# A nanobody against an actinomycete ABM domain protein

The target is an ABM domain-containing protein from Actinomycetes, and the sequence used here may cover just one domain of it.

Target sequence: MFSLVVQMEVQPERRDEFLAGMAANAEASVRDEPGCLRFDVCSVEGDDNRFVLYELYTDAAAFAAHKAAPHFARWRTVAEQVLVAQVNTPGQLLVTHTAEESA

Starting nanobody (VHH): EVQLVESGGGLVQPGGSLTLSCAASGFTDDFDSMAWYRQAPGKKRELVAGIKYSGSAKYMDSVKGRFTISRDNAKNSVYLQMNSLRAEDTAVYYCARGNVYDFDEEEDWGSWGQGTLVTVSS

In silico complex, binder last:
């Protein structure tokens, strides 16, 4: 499985716009993309203007499909206005355990 | 790794024109911004123009109306059309690429070219 960790620095005055746009992108990614398995958005302790995303896709082709999706294009329009910068760290999921799988 | 190759520099007379090109190769993050910086002898490197993936552009004041930044996303390339060149435009011009959206953050750029020299002299 293809993993992506994203670190985002957000303009302080645009934090609410960031959260709204990112929440919409995360929801649409899981809802509309068969290959998007997980999309978490986390705050960073001690820094109100930094966020960490954890994204999981079935494979690299599924991540390419994510980048071609209309909700991703809408997110990139928001991102250009609210971000200072971001850093992407792609990888592979080697081990995972989820406490709620028995349900 | 992303590699950036600038071209189009040279010697030109005052009032003349040049087009700088920068092509990215290797793995590129989609939707990166691209920019041109310049460094004149004895001066610090400064932003000339930057362009977001959307085509939204920013220019330093002294080049507004004379320089135009553009990009071709299919070719992973950025261009700087420089018109009405002046002696003070003499510098090494550097291409930059990265996930940068506040262009005053020079240290956040992920990749830089080696530079191309522009000399404006009669």
């Amino acid at each position: 499985m293809f993993s992506l960790v994203v670190q985002m620095e957000v303009q302080p005055e645009r934090r609410d716009e960031f959260l709204a746009g990112m929440a919409a992108n995360a929801e649409a990614s899981v809802r509309d993309e068969p290959g998007c398995l997980r999309f978490d958005v986390c705050s960073v302790e001690g820094d109100d203007n930094r966020f960490v995303l954890y994204e999981l896709y079935t494979d690299a082709a599924a991540f390419a499909a994510h980048k071609a999706a209309p909700h991703f294009a809408r997110w990139r329009t928001v991102a250009e206005q609210v971000l200072v910068a971001q850093v992407n760290t792609p990888g592979q999921l080697l081990v995972t355990h989820t406490a709620e799988e028995s349900a | 790794e992303v590699q950036l190759v600038e071209s189009g520099g040279g010697l030109v007379q005052p009032g003349g024109s040049l087009t700088l090109s920068c092509a990215a190769s290797g793995f590129t993050d989609d939707f990166d911004s691209m920019a041109w910086y310049r460094q004149a002898p004895g001066k610090k490197r400064e932003l000339v123009a930057g362009i977001k993936y959307s085509g939204s552009a920013k220019y330093m004041d002294s080049v507004k109306g004379r320089f135009t930044i553009s990009r071709d996303n299919a070719k992973n390339s950025v261009y700087l059309q420089m018109n009405s060149l002046r002696a003070e435009d003499t510098a090494v011009y550097y291409c930059a690429r990265g996930n940068v959206y506040d262009f005053d953050e020079e240290e956040d750029w992920g990749s830089w070219g080696q530079g191309t020299l522009v000399t404006v002299s009669s």

The site has a helical part, including target K67, F72, R76 and E80, and a strand part, including target V84, A85, Q86 and N88, with E9 and R50 nearby. The nanobody's CDR1 and CDR2 loops face the helical part, while CDR3 pairs with the strand through backbone hydrogen bonds. Residues are numbered sequentially along each chain, not by an antibody scheme.

Every structure and change in binding described here is a computed prediction, not a measurement. Each mutant is made from the best design so far, the incumbent, and compared with it.

## CDR3 along the target's strands

V100T is predicted to be harmful and is set aside. Binder V100 only grazes target V84 and A85, yet with threonine the nanobody can no longer be placed reliably on the target. The contacts do not explain this. Since the two side chains are nearly the same shape, the added polarity may disturb the loop itself.

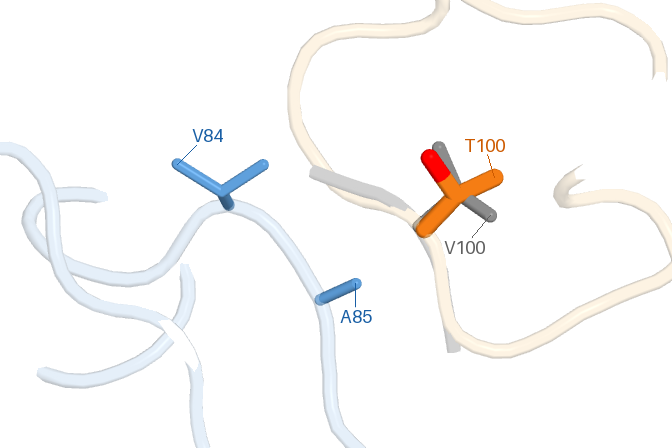
V100T near target V84 and A85, with the old side chain in gray, the new one in orange and target residues in blue. These views use one predicted model apiece and draw its polar contacts as dashes; the text counts only contacts that most of the models share.

E105R is computed to be favorable and becomes the incumbent. The binder's glutamate makes only glancing contact with target V84, whereas arginine rests against it and forms a salt bridge with target E9. Elsewhere, binder D30, D32 and Y53 engage target R76, while binder F31 leaves target F72 and binder Y101 loses its hydrogen bond to R76. The attraction to E9 plausibly outweighs the cost of bringing a positive charge near target R50.

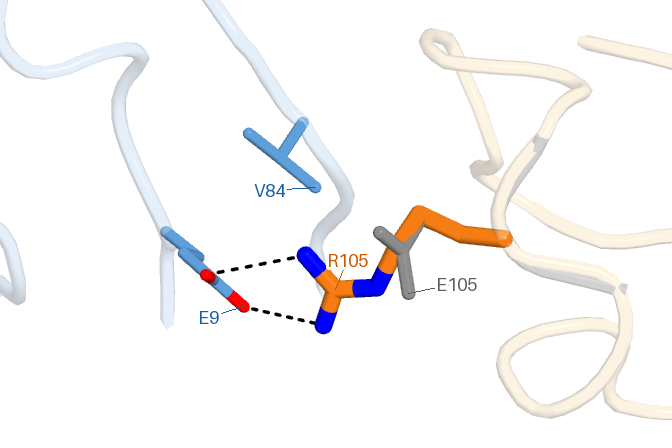
E105R with target E9 and V84.

R105A is predicted to destabilize the complex, so arginine stays. Alanine loses the salt bridge to target E9 and scarcely reaches V84, and the contacts around target R76 and F72 revert. Removing the original negative charge is evidently not enough, which suggests that the long, positive side chain contributes something of its own.

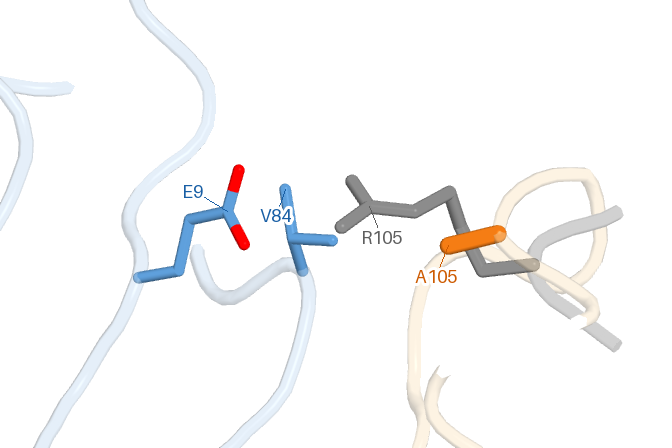
R105A beside target E9 and V84.

N99E is predicted to be helpful and joins R105 in the incumbent. Glutamate keeps asparagine's backbone pairing and packing with target Q86, and adds a salt bridge to R76 and hydrogen bonds to Q86 and N88. Target R76 also trades its contacts with binder D30, D32 and Y53 for ones with F31 and Y101, and F31 returns to target F72. A long acidic side chain seems able to link the strand and helical parts of the site.

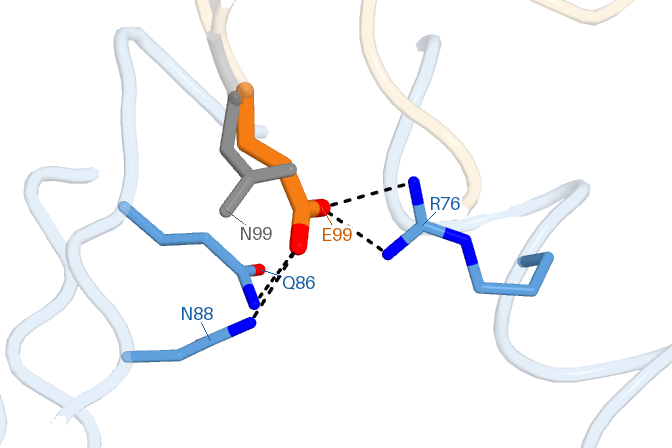
N99E among target R76, Q86 and N88.

V100F is computed to be strongly unfavorable, and valine is retained. Its light touch on target V84 and A85 again gives way to a complex with no dependable arrangement. Phenylalanine is nonpolar but bulky, so taken with the threonine mutant, this suggests that the position needs to be both compact and hydrophobic.

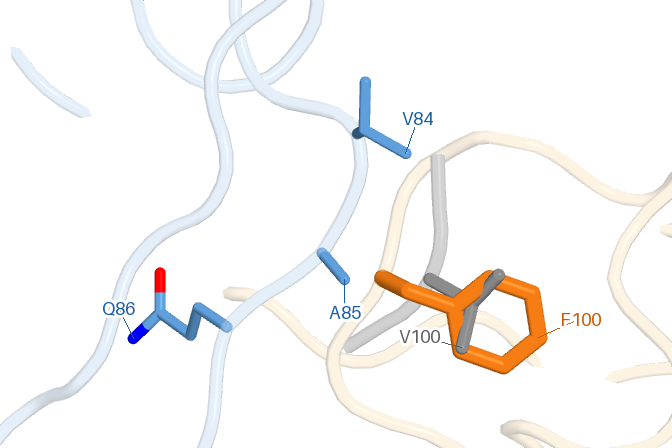
V100F alongside target V84, A85 and Q86.

E99D is predicted to be harmful and is dropped. Aspartate preserves the backbone pairing and packing with target Q86 but loses the salt bridge to R76 and the additional hydrogen bonds to Q86 and N88. It carries the same charge on a side chain one methylene shorter, so reach is the likely difference.

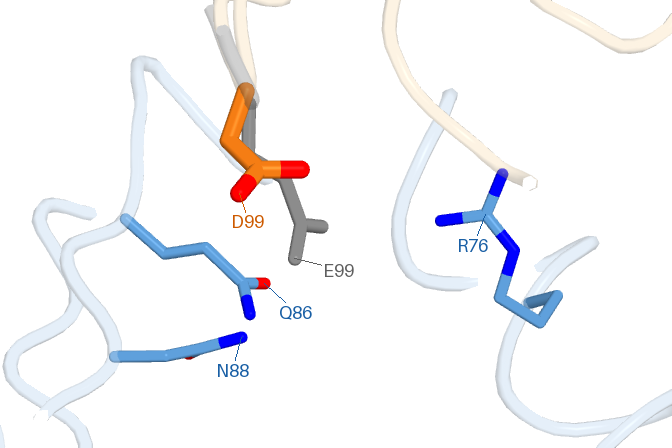
E99D with target R76, Q86 and N88.

E99T is predicted to destabilize the complex greatly, leaving E99 in place. Threonine stays paired with target Q86 and makes a further hydrogen bond to its backbone, but the links to R76 and N88 disappear. It has neither glutamate's length nor its charge, which may be why it costs more than aspartate.

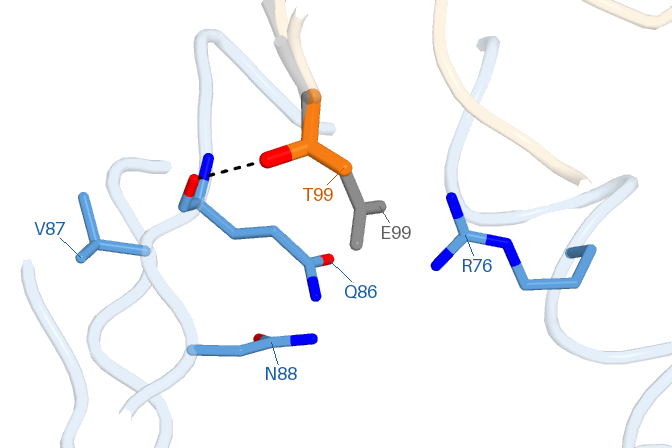
E99T near target R76, Q86, V87 and N88.

## CDR2 and CDR1 on the helical surface

K52H is predicted to be harmless but offers no clear gain, so the incumbent keeps lysine. Histidine still lies against target E80, without lysine's hydrogen bond to that residue's backbone. Meanwhile, binder F31 gains a backbone hydrogen bond to target R76, and binder Y101 meets target A79. Either the lost bond matters little or these contacts make up for it.

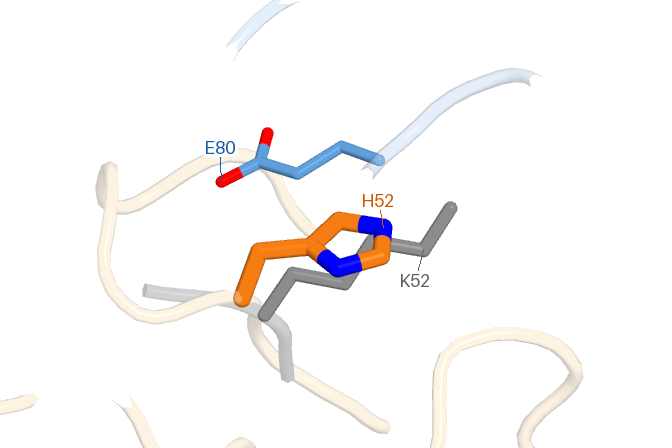
K52H next to target E80.

S54F is computed to be very unfavorable and is not carried forward. Serine hydrogen-bonds to target E80 through both its backbone and its hydroxyl. Phenylalanine keeps the backbone bond and spreads over target R76, T77 and E80, while binder Y53 gains a backbone bond to E80. More contact need not mean better predicted binding: the ring probably crowds the helix or covers a carboxylate while removing its polar partner.

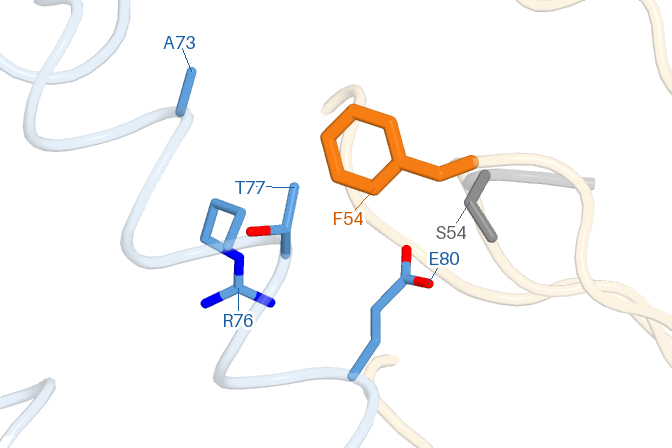
S54F with target A73, R76, T77 and E80.

F31T is predicted to destabilize the complex, and F31 remains. In the incumbent, this ring nestles against target K67, F72 and R76. Threonine still touches the latter two and adds a backbone hydrogen bond to R76, but no longer reaches K67. A small polar side chain is probably a poor substitute for a broad ring on this surface.

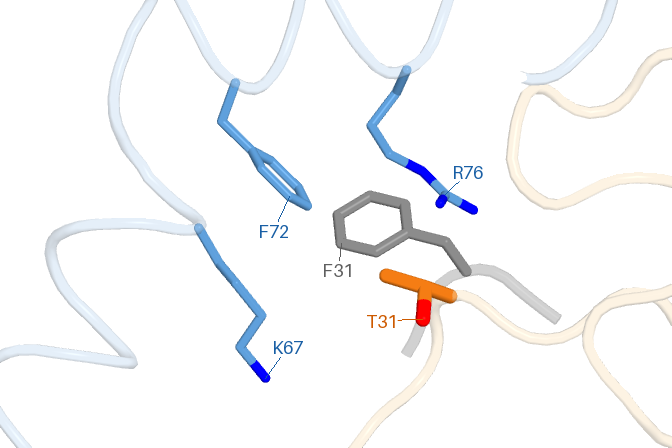
F31T among target K67, F72 and R76.

## CDR3 beside target A85 and E9

D108L is predicted to stabilize the complex, and the incumbent now carries N99E+E105R+D108L. Both side chains lean on target A85, but aspartate also puts a negative charge close to target E9. Leucine removes that likely repulsion and offers a nonpolar partner to alanine's methyl group. The gain comes even though binder E99 loses its hydrogen bond to target N88 and binder R105 loses its packing against target V84.

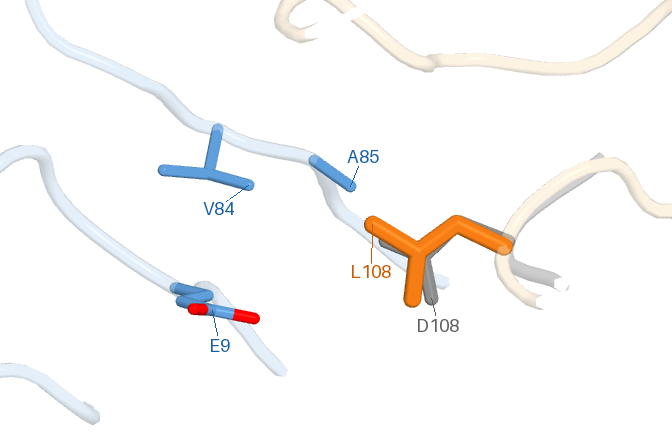
D108L near target E9, V84 and A85.

L108G is predicted to be very harmful, so leucine is kept. Glycine makes no lasting contact with the target, and the renewed contacts of binder E99, Y101 and R105 with target N88, A85 and V84, respectively, do not compensate. Because glycine is also uncharged, neutrality alone appears insufficient. The position probably needs a side chain to cover A85, and glycine may also loosen the loop.

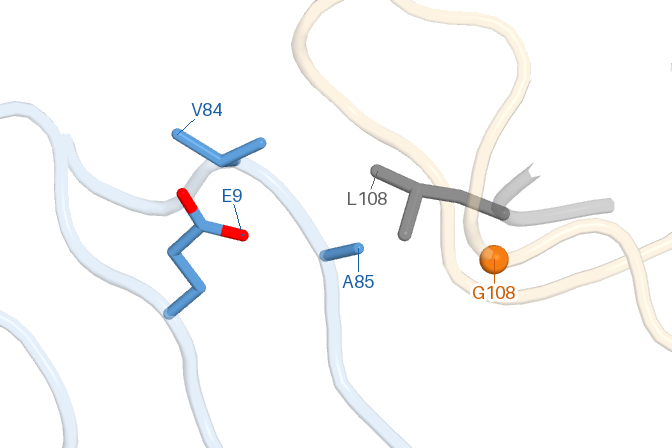
L108G with target E9, V84 and A85.

## CDR1 around target K67

F31Y is computed to be roughly neutral, and the incumbent is unchanged. Tyrosine sits against target F72 and R76 but gives up the contact with K67. Threonine loses that same contact and fares worse, so the aromatic ring, more than the touch on K67, seems to be what counts here.

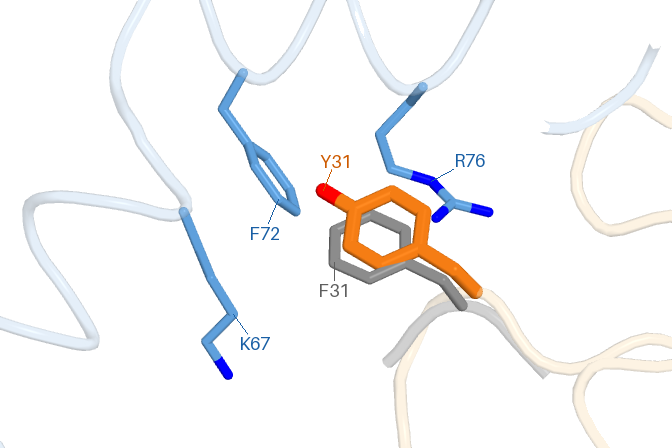
F31Y beside target K67, F72 and R76.

D30E is predicted to be harmless, with no advantage that would displace D30. Either acid forms a salt bridge with target K67, and the regained contacts of binder E99 with target N88 and binder Y101 with target A85 make no evident difference. Length seems less important than at binder position 99, perhaps because a flexible lysine can adjust to either partner.

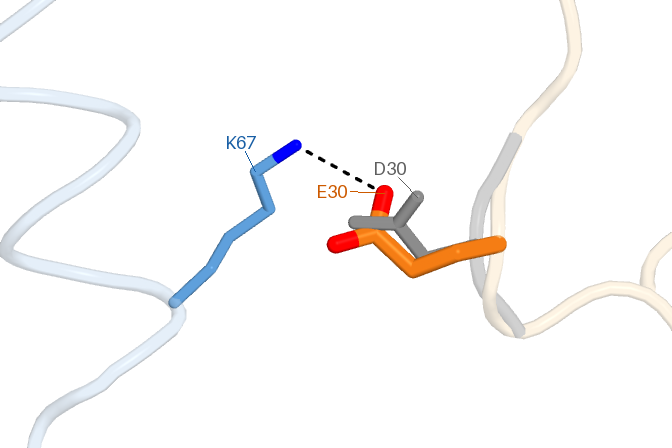
D30E next to target K67.

## CDR3 between helix and strand

Y101P is predicted to destabilize the complex severely and is rejected. Binder Y101 hydrogen-bonds to target R76, fits against E80, L83 and V84, and pairs its backbone with that of V84. With proline, the prediction settles on no trustworthy binding geometry. Proline lacks both the aromatic ring and a backbone NH, and it restricts the chain's shape, so this mutant cannot separate side-chain effects from backbone ones.

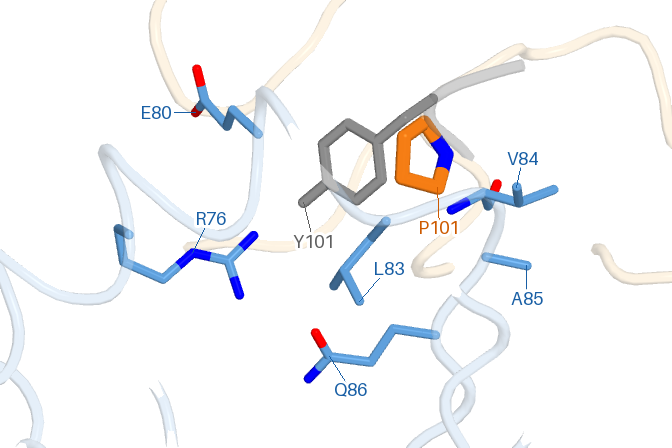
Y101P among target R76, E80, L83, V84, A85 and Q86.

Y101N is computed to be strongly unfavorable, and tyrosine stays. Asparagine retains the backbone pairing with target V84 and the contact with E80, and it adds hydrogen bonds to the backbones of A79 and L83. Binder E99 also regains target N88, and binder R105 is no longer close to target R50. What goes missing is the packing against L83 and V84 and the hydrogen bond to R76, which suggests that tyrosine's side chain matters even when the strand pairing survives.

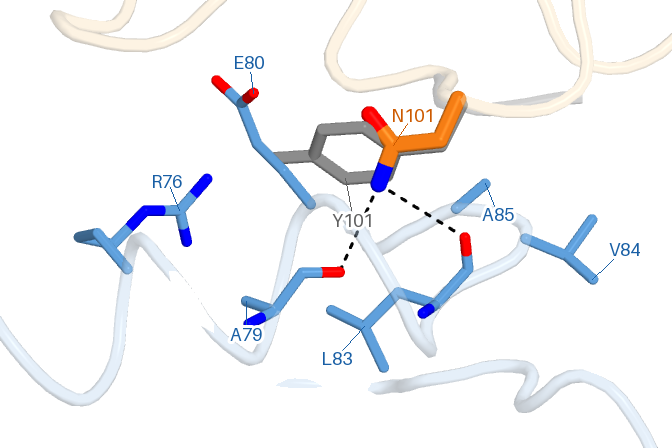
Y101N with target R76, A79, E80, L83, V84 and A85.

## The interface as a whole

The best design is the last incumbent, N99E+E105R+D108L. It is predicted to bind far better than the starting nanobody, and its interface is modelled with confidence.

Final sequence: EVQLVESGGGLVQPGGSLTLSCAASGFTDDFDSMAWYRQAPGKKRELVAGIKYSGSAKYMDSVKGRFTISRDNAKNSVYLQMNSLRAEDTAVYYCARGEVYDFDREELWGSWGQGTLVTVSS

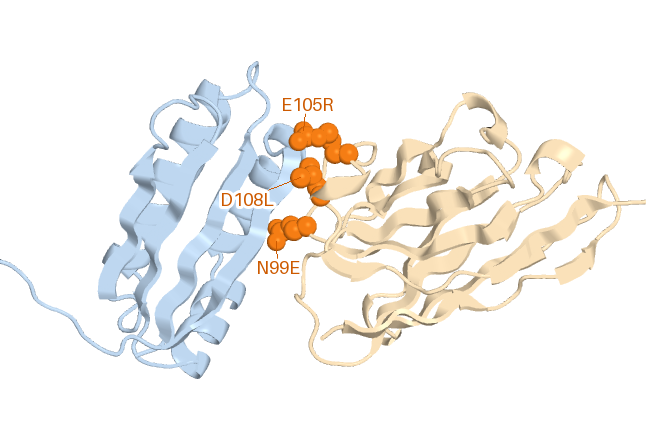
The whole final complex, with the target in pale blue, the binder in pale orange and the side chains that differ from the start as orange spheres.

The predictions favor a CDR3 whose backbone pairs with target Q86 and V84 through binder positions 99, 101 and 102. On that framework, they favor glutamate at 99 to reach target R76, a compact nonpolar valine at 100, and tyrosine at 101 to span helix and strand. Near target E9, they prefer arginine at binder 105 for a salt bridge and leucine at 108 to cover target A85.

On the helical side, the preferred binder has an acid of either length at 30 for target K67, an aromatic ring at 31 for target F72 and R76, and a small polar serine at 54 for target E80. Lysine and histidine serve about equally at 52.

The binder changes predicted to be costly are acids at 105 or 108, shorter side chains at 99, threonine or phenylalanine at 100, a bulky ring at 54, loss of the aromatic ring at 31 or 101, and trimming 105 to alanine or 108 to glycine.